A nanobody against a bacterial toxin, round by round

An isoleucine on a short loop, between a helix and a strand, marks our site on the target, a bacterial toxin. The binder is a nanobody, and its three binding loops, CDR1, CDR2 and CDR3, all gather nearby. Every structure and outcome here is predicted by computer, and none has been measured.

The toxin: MKDIRWNTEKNQKLIDERGISFENIVDYLERGEILEVFDHPNQDKYKAQKVFSIQITDYVYLVPFVETESEIFLKTIIPSRQATKKHRGGK

The starting nanobody: QVQLVESGGGLVQPRGSLRLSCAASGFTYPPHLTSWYRQAPGKEREMVSTINTIIGSINYSDSVKGRFTISRDNAKNTVYLHMNSLKPEDTAVYYCNARASRENPWGQGTQVTVSS

Folding the sequences together gives this model.
Amino acid sequence: MKDIRWNTEKNQKLIDERGISFENIVDYLERGEILEVFDHPNQDKYKAQKVFSIQITDYVYLVPFVETESEIFLKTIIPSRQATKKHRGGK
Amino acid sequence: QVQLVESGGGLVQPRGSLRLSCAASGFTYPPHLTSWYRQAPGKEREMVSTINTIIGSINYSDSVKGRFTISRDNAKNTVYLHMNSLKPEDTAVYYCNARASRENPWGQGTQVTVSS
């Protein structure tokens, strides 16, 4: 079972600015409630980075992460208007 | 189209063993959560085992813990349920369910019968 970790100062900033936390993301990961997992589209700049796409209420969030055999490190939580529209568009 | 196909069911004597397979096809991204459920006649469907490939966790119901093992073969996109020390109480139709983003299909089920 992988440990899920993050930068604590980043987590607090996300809570303060967006009302969403990495702990919220952990709940979705544990339940397997993820729309997509994909490689970061810019592998030259963000090597080995992947992205979770997660629907929370009416909005889709992108959660960039890196992983090892024992750990998942969550980088940030980004609301995505484009991913939200794609989800609602009947894909 | 997404599809799950169970196989490996059959008739077995008590204390015997079986291996069930849940083969997945048509998914854009491999399922990140796969579960085995079972339903005996006149009973509600109950969870047997779950494997979460995102966080690498495995769970078993208390009734099968220590006797059943869930595993995954990534190359074949197949999840297995190894059932040992089978009891008449394990008689049921076994179903697999997979979650892959927007898809949450069920298989057709495979009958396991443990003679009494």

Numbering runs sequentially along each chain, without an antibody scheme. That isoleucine is toxin Ile34, flanked by the helix bearing Leu29 to Arg31 and the strand bearing Leu35 to Val37. Each round makes substitutions in the best nanobody so far, which we call the reference.

We begin with I55L in CDR2, and the modelled interface improves. Leucine keeps isoleucine's backbone hydrogen bond to toxin Lys2 and its packing on Leu29 and Glu30, and also reaches Ile4. Branching farther from the backbone seems to suit this largely hydrophobic patch. Elsewhere, binder Arg99 gains a salt bridge to toxin Glu33, and binder Arg102 a hydrogen bond to Gln55. This becomes the reference.

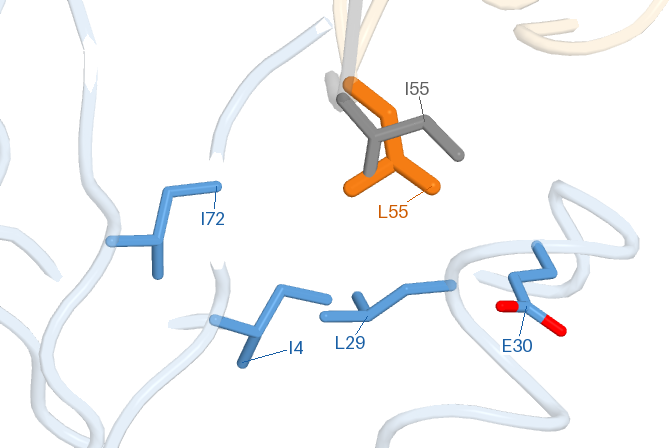
I55L beside toxin Ile4, Leu29, Glu30 and Ile72, with the old side chain gray, the new one orange and the target blue. The close-ups each come from a single predicted structure, whose polar contacts are dashed; a bond that most other predictions lack is treated as absent in the text.

Next door, I54R brings a large predicted loss. Isoleucine rests against toxin Ile34 and Phe52, whereas the arginine variant has no reliable placement. A long, charged side chain is probably ill suited to those two greasy partners.

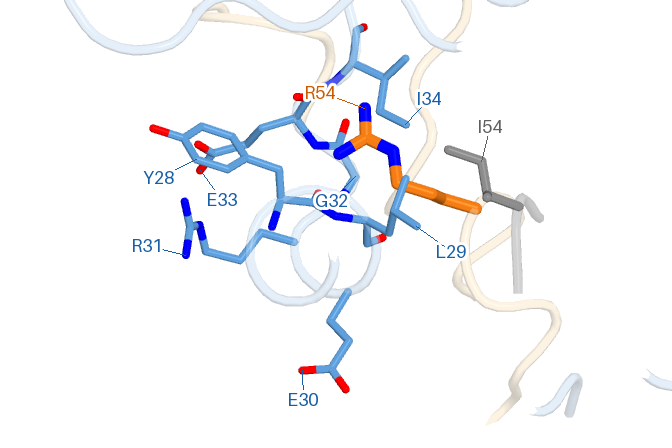
I54R, overlaid on the earlier pose, with toxin Tyr28 through Ile34.

L33A/L55F is predicted to be strongly deleterious. Binder Leu33, in CDR1, normally lies against toxin Arg31, and no convincing complex forms here. Alanine may give up that packing, or phenylalanine may crowd the patch around toxin Leu29; we cannot separate the two.

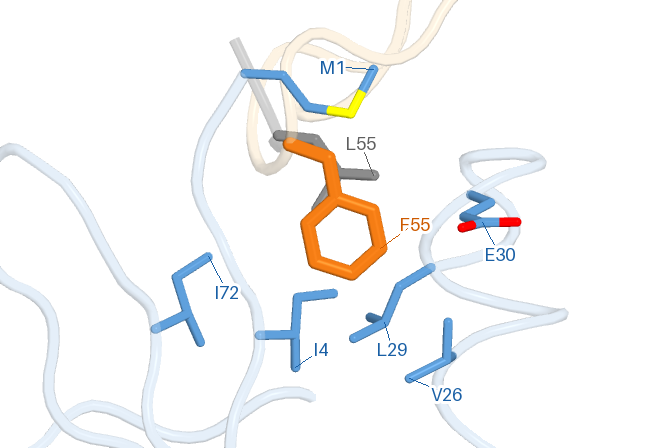
L55F among toxin Met1, Ile4, Val26, Leu29, Glu30 and Ile72.

With Y29I/L33P, both in CDR1, the modelled interface deteriorates sharply. Binder Tyr29 lies across toxin Leu35, Glu36 and His87 in the reference, but the variant finds no dependable pose. Losing the broad ring could matter, as could proline's constraint on the backbone.

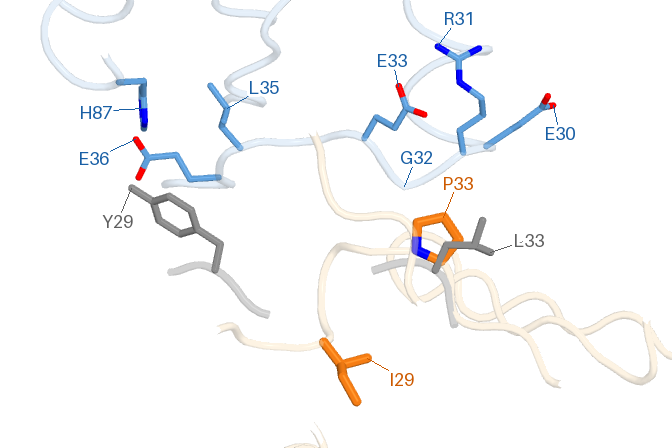
Y29I/L33P, overlaid on the earlier pose, near toxin Arg31, Leu35, Glu36 and His87.

Y29F/R102T underperforms in silico. Phenylalanine still covers toxin Leu35 and Glu36 but misses His87. In CDR3, threonine makes no lasting contact, where arginine hydrogen bonds to toxin Gln55 and the His87 backbone. Both substitutions let go of His87, so either may contribute.

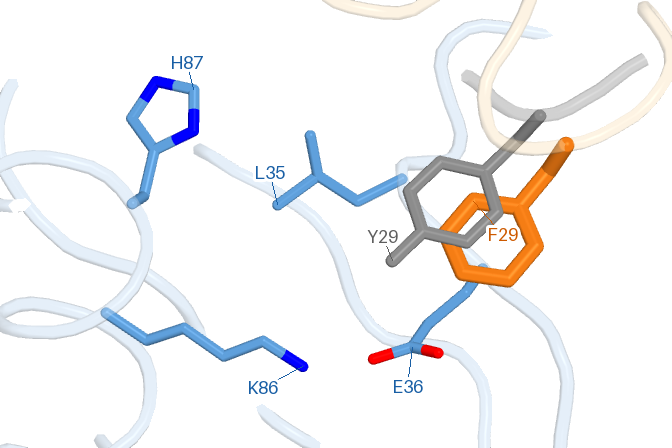
Y29F beside toxin Leu35, Glu36, Lys86 and His87.

For H32F/I54V we get a predicted gain. Binder His32 packs only on toxin Ile34, while phenylalanine spreads across Gly32, Ile34 and Val37. Valine keeps isoleucine's partners, toxin Ile34 and Phe52. The wider nonpolar contact is a plausible explanation, although neither substitution is tried alone. Both enter the reference.

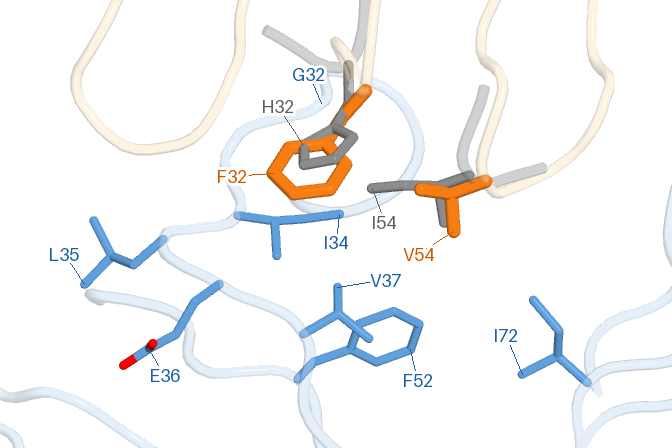
H32F/I54V with toxin Gly32, Ile34, Val37 and Phe52.

L33Y/T53G is predicted to diminish binding. Tyrosine retains toxin Arg31 and adds Gly32, while binder position 53 has no stable contact before or after. Nearby contacts shift, some gained and some lost: binder Tyr29 trades toxin Glu36, hydrogen bond included, for Val37, and binder Val54 leaves Ile34. The larger ring may be nudging its neighbours out of place.

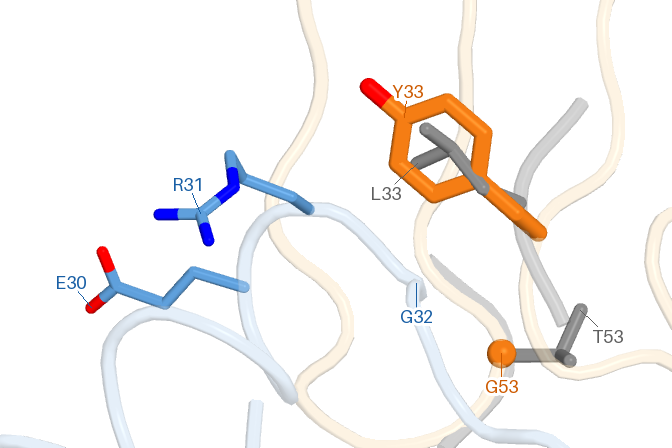
L33Y/T53G near toxin Glu30, Arg31 and Gly32.

In CDR2, G56M/S57Y underperforms by a wide margin in silico. Glycine only grazes toxin Met1, and methionine instead lies on Lys2; tyrosine, like serine, touches Met1. Farther off, binder Arg102 loses its bond to the toxin's His87 backbone. Added bulk might disturb the loop, but the contacts do little to explain so large a drop.

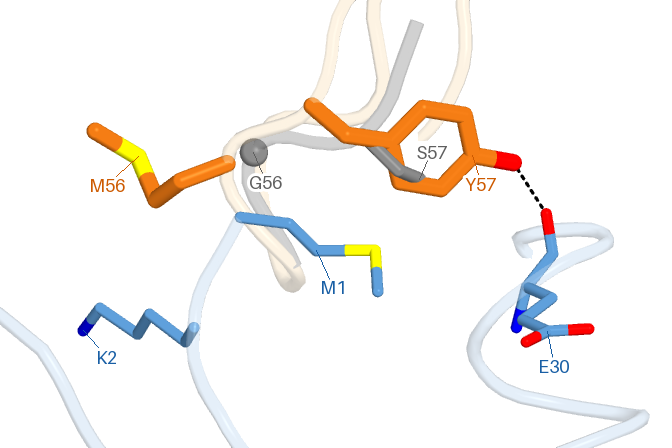
G56M/S57Y beside toxin Met1, Lys2 and Glu30.

A steep predicted loss follows from N52L/S101R. In the reference, binder Asn52 hydrogen bonds to the backbone of toxin Leu29 and Glu30, and binder Ser101 to that of Ile34 and Leu35. Leucine's side chain cannot make such bonds, and arginine may be too long for serine's place. The variant cannot be positioned with confidence.

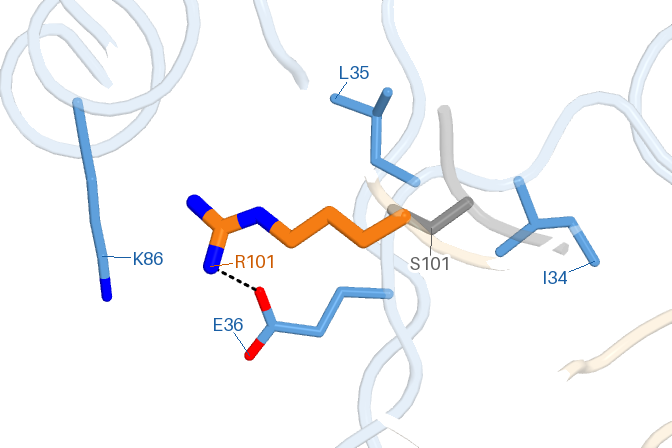
S101R near toxin Ile34, Leu35, Glu36 and Lys86.

L33T/L55R is predicted to diminish binding greatly, and it too lacks a credible pose. Threonine offers less surface to toxin Arg31, while arginine brings charge to the patch at toxin Ile4 and Leu29. Either could be responsible.

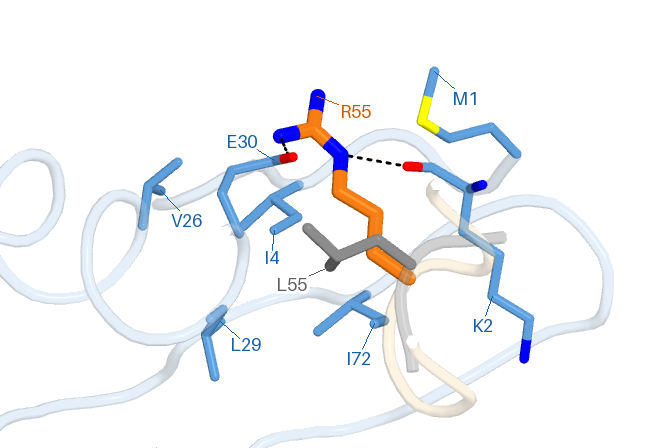
L55R among toxin Lys2, Ile4, Leu29, Glu30 and Ile72.

Under N52E/S101L the modelled interface deteriorates badly, and the nanobody docks differently. Glutamate ends up beside toxin Glu36, like charge against like charge. Leucine lands on toxin Ile4, Leu29, Glu30 and Phe52. The hydrogen bonds that asparagine and serine made to the toxin backbone are gone, suggesting that they help set the original orientation.

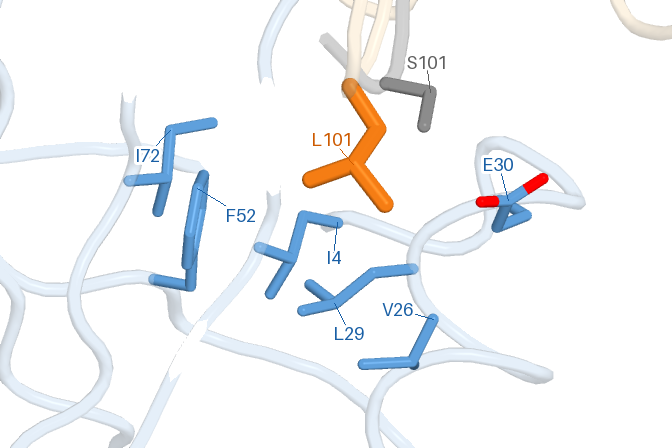
S101L, with the old binder overlaid on the new pose, near toxin Ile4, Leu29, Glu30 and Phe52.

N52Y, on its own, is predicted to be highly deleterious. No trustworthy pose remains once the bonds to toxin Leu29 and Glu30 lose their asparagine. A compact amide probably fits this helix end in a way that leucine, glutamate and tyrosine cannot.

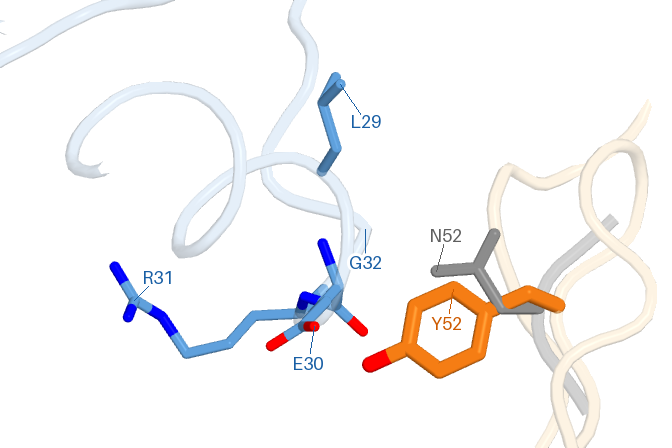
N52Y, overlaid on the earlier pose, beside toxin Leu29 through Gly32.

F32I/L55D produces a heavy predicted loss, with no settled binding arrangement. Isoleucine may not span toxin Gly32, Ile34 and Val37 as the ring does. Aspartate, meanwhile, would put negative charge against toxin Leu29 and near Glu30.

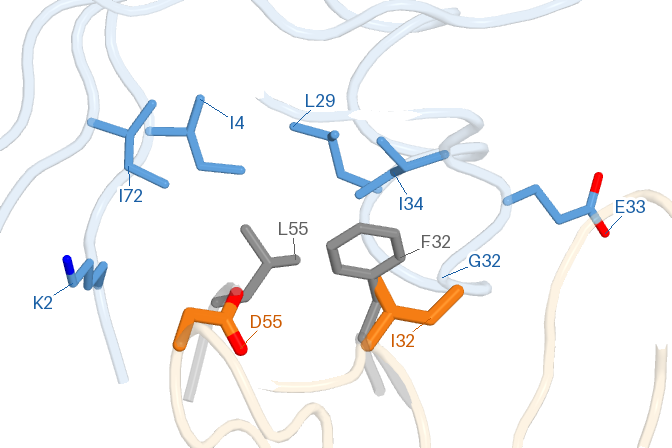
F32I/L55D, overlaid on the earlier pose, with toxin Ile4, Leu29, Gly32 and Ile34.

Now L33Y comes alone, and it falls far below the reference in silico. Tyrosine again touches toxin Arg31 and Gly32, and binder Tyr29 again loses Glu36. This time binder Ser101 also loses its backbone bond to toxin Ile34. An extra contact at one position can apparently cost better ones nearby, and the earlier T53G seems to have softened the damage.

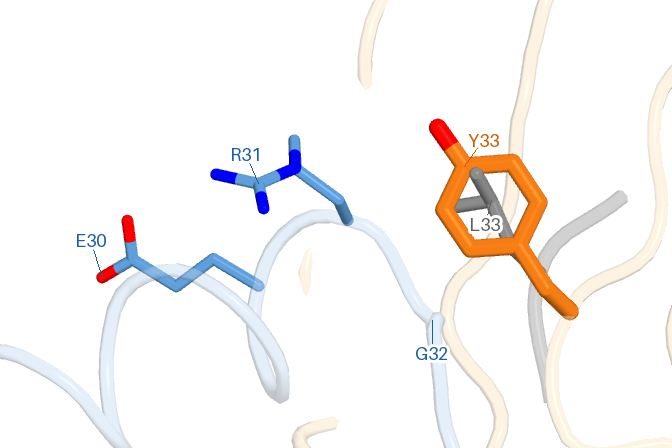
L33Y beside toxin Glu30, Arg31 and Gly32.

The predicted loss for F32L/L33A is also large, and the nanobody's placement is uncertain. Both side chains shrink, plausibly thinning CDR1's coverage of toxin Arg31, Ile34 and Val37, though their separate effects are unknown.

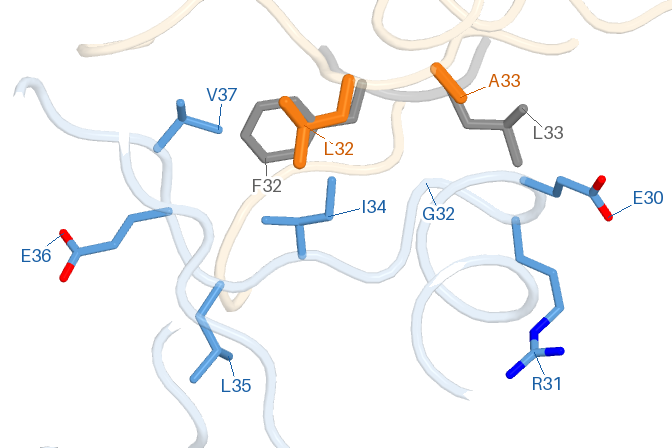
F32L/L33A with toxin Arg31, Gly32, Ile34 and Val37.

P31I/I58L is predicted to boost binding. Neither position, one in CDR1 and one in CDR2, holds a steady contact with the toxin before or after. Yet binder Gly56 gains a backbone hydrogen bond to toxin Met1, and binder Phe32 reaches Glu36, while binder Tyr29 loses its hydrogen bond there. The effect is presumably indirect, through loop shape. Both substitutions are kept.

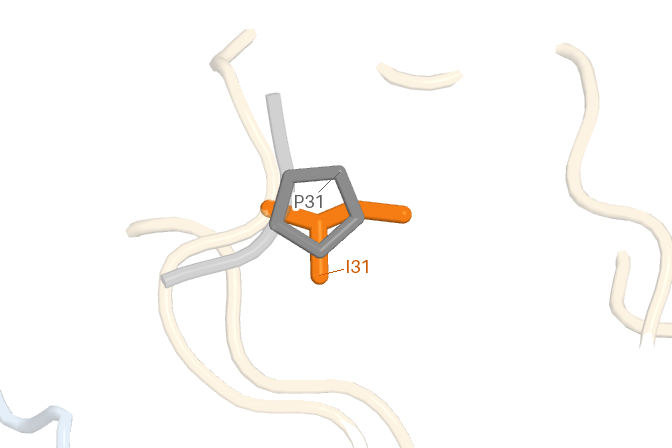
P31I, with no toxin residue close enough to be drawn.

The best design overall therefore carries P31I/H32F/I54V/I55L/I58L. It far outperforms the starting nanobody in silico, and its interface is predicted with confidence.

Its sequence: QVQLVESGGGLVQPRGSLRLSCAASGFTYPIFLTSWYRQAPGKEREMVSTINTVLGSLNYSDSVKGRFTISRDNAKNTVYLHMNSLKPEDTAVYYCNARASRENPWGQGTQVTVSS

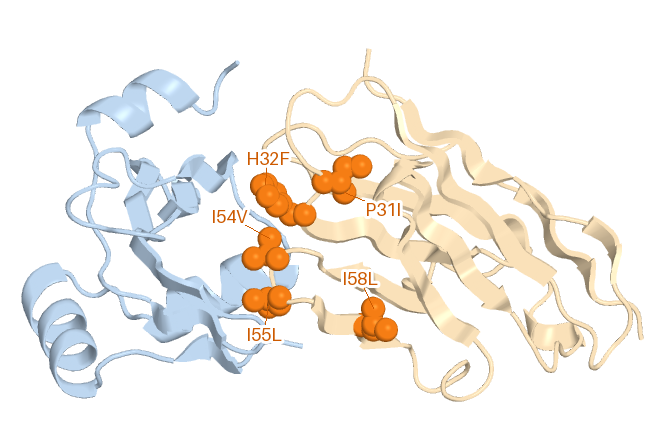
The final complex, with the toxin pale blue, the nanobody pale orange and the changed side chains as orange spheres.

So what does this toxin want? The predictions favor well-fitted hydrophobic side chains: an aromatic ring at binder position 32 over toxin Ile34 and Val37, valine or isoleucine at 54 against Ile34 and Phe52, leucine at 55 on Ile4 and Leu29, and leucine at 33 along Arg31. They also favor small polar residues that bond to the toxin backbone, namely binder Asn52 at the helix end and Ser101 beside the strand. Binder Tyr29 on toxin Glu36 and binder Arg102 toward Gln55 and His87 look worth keeping, as do small residues at binder 56 and 57.

They disfavor charge at binder 54 or 55, bulk at 52 or 101, and either enlarging or trimming Leu33. Much of this evidence comes from paired substitutions, so the firmest computed warnings are those isolated singly: arginine at 54, and tyrosine at 33 or 52.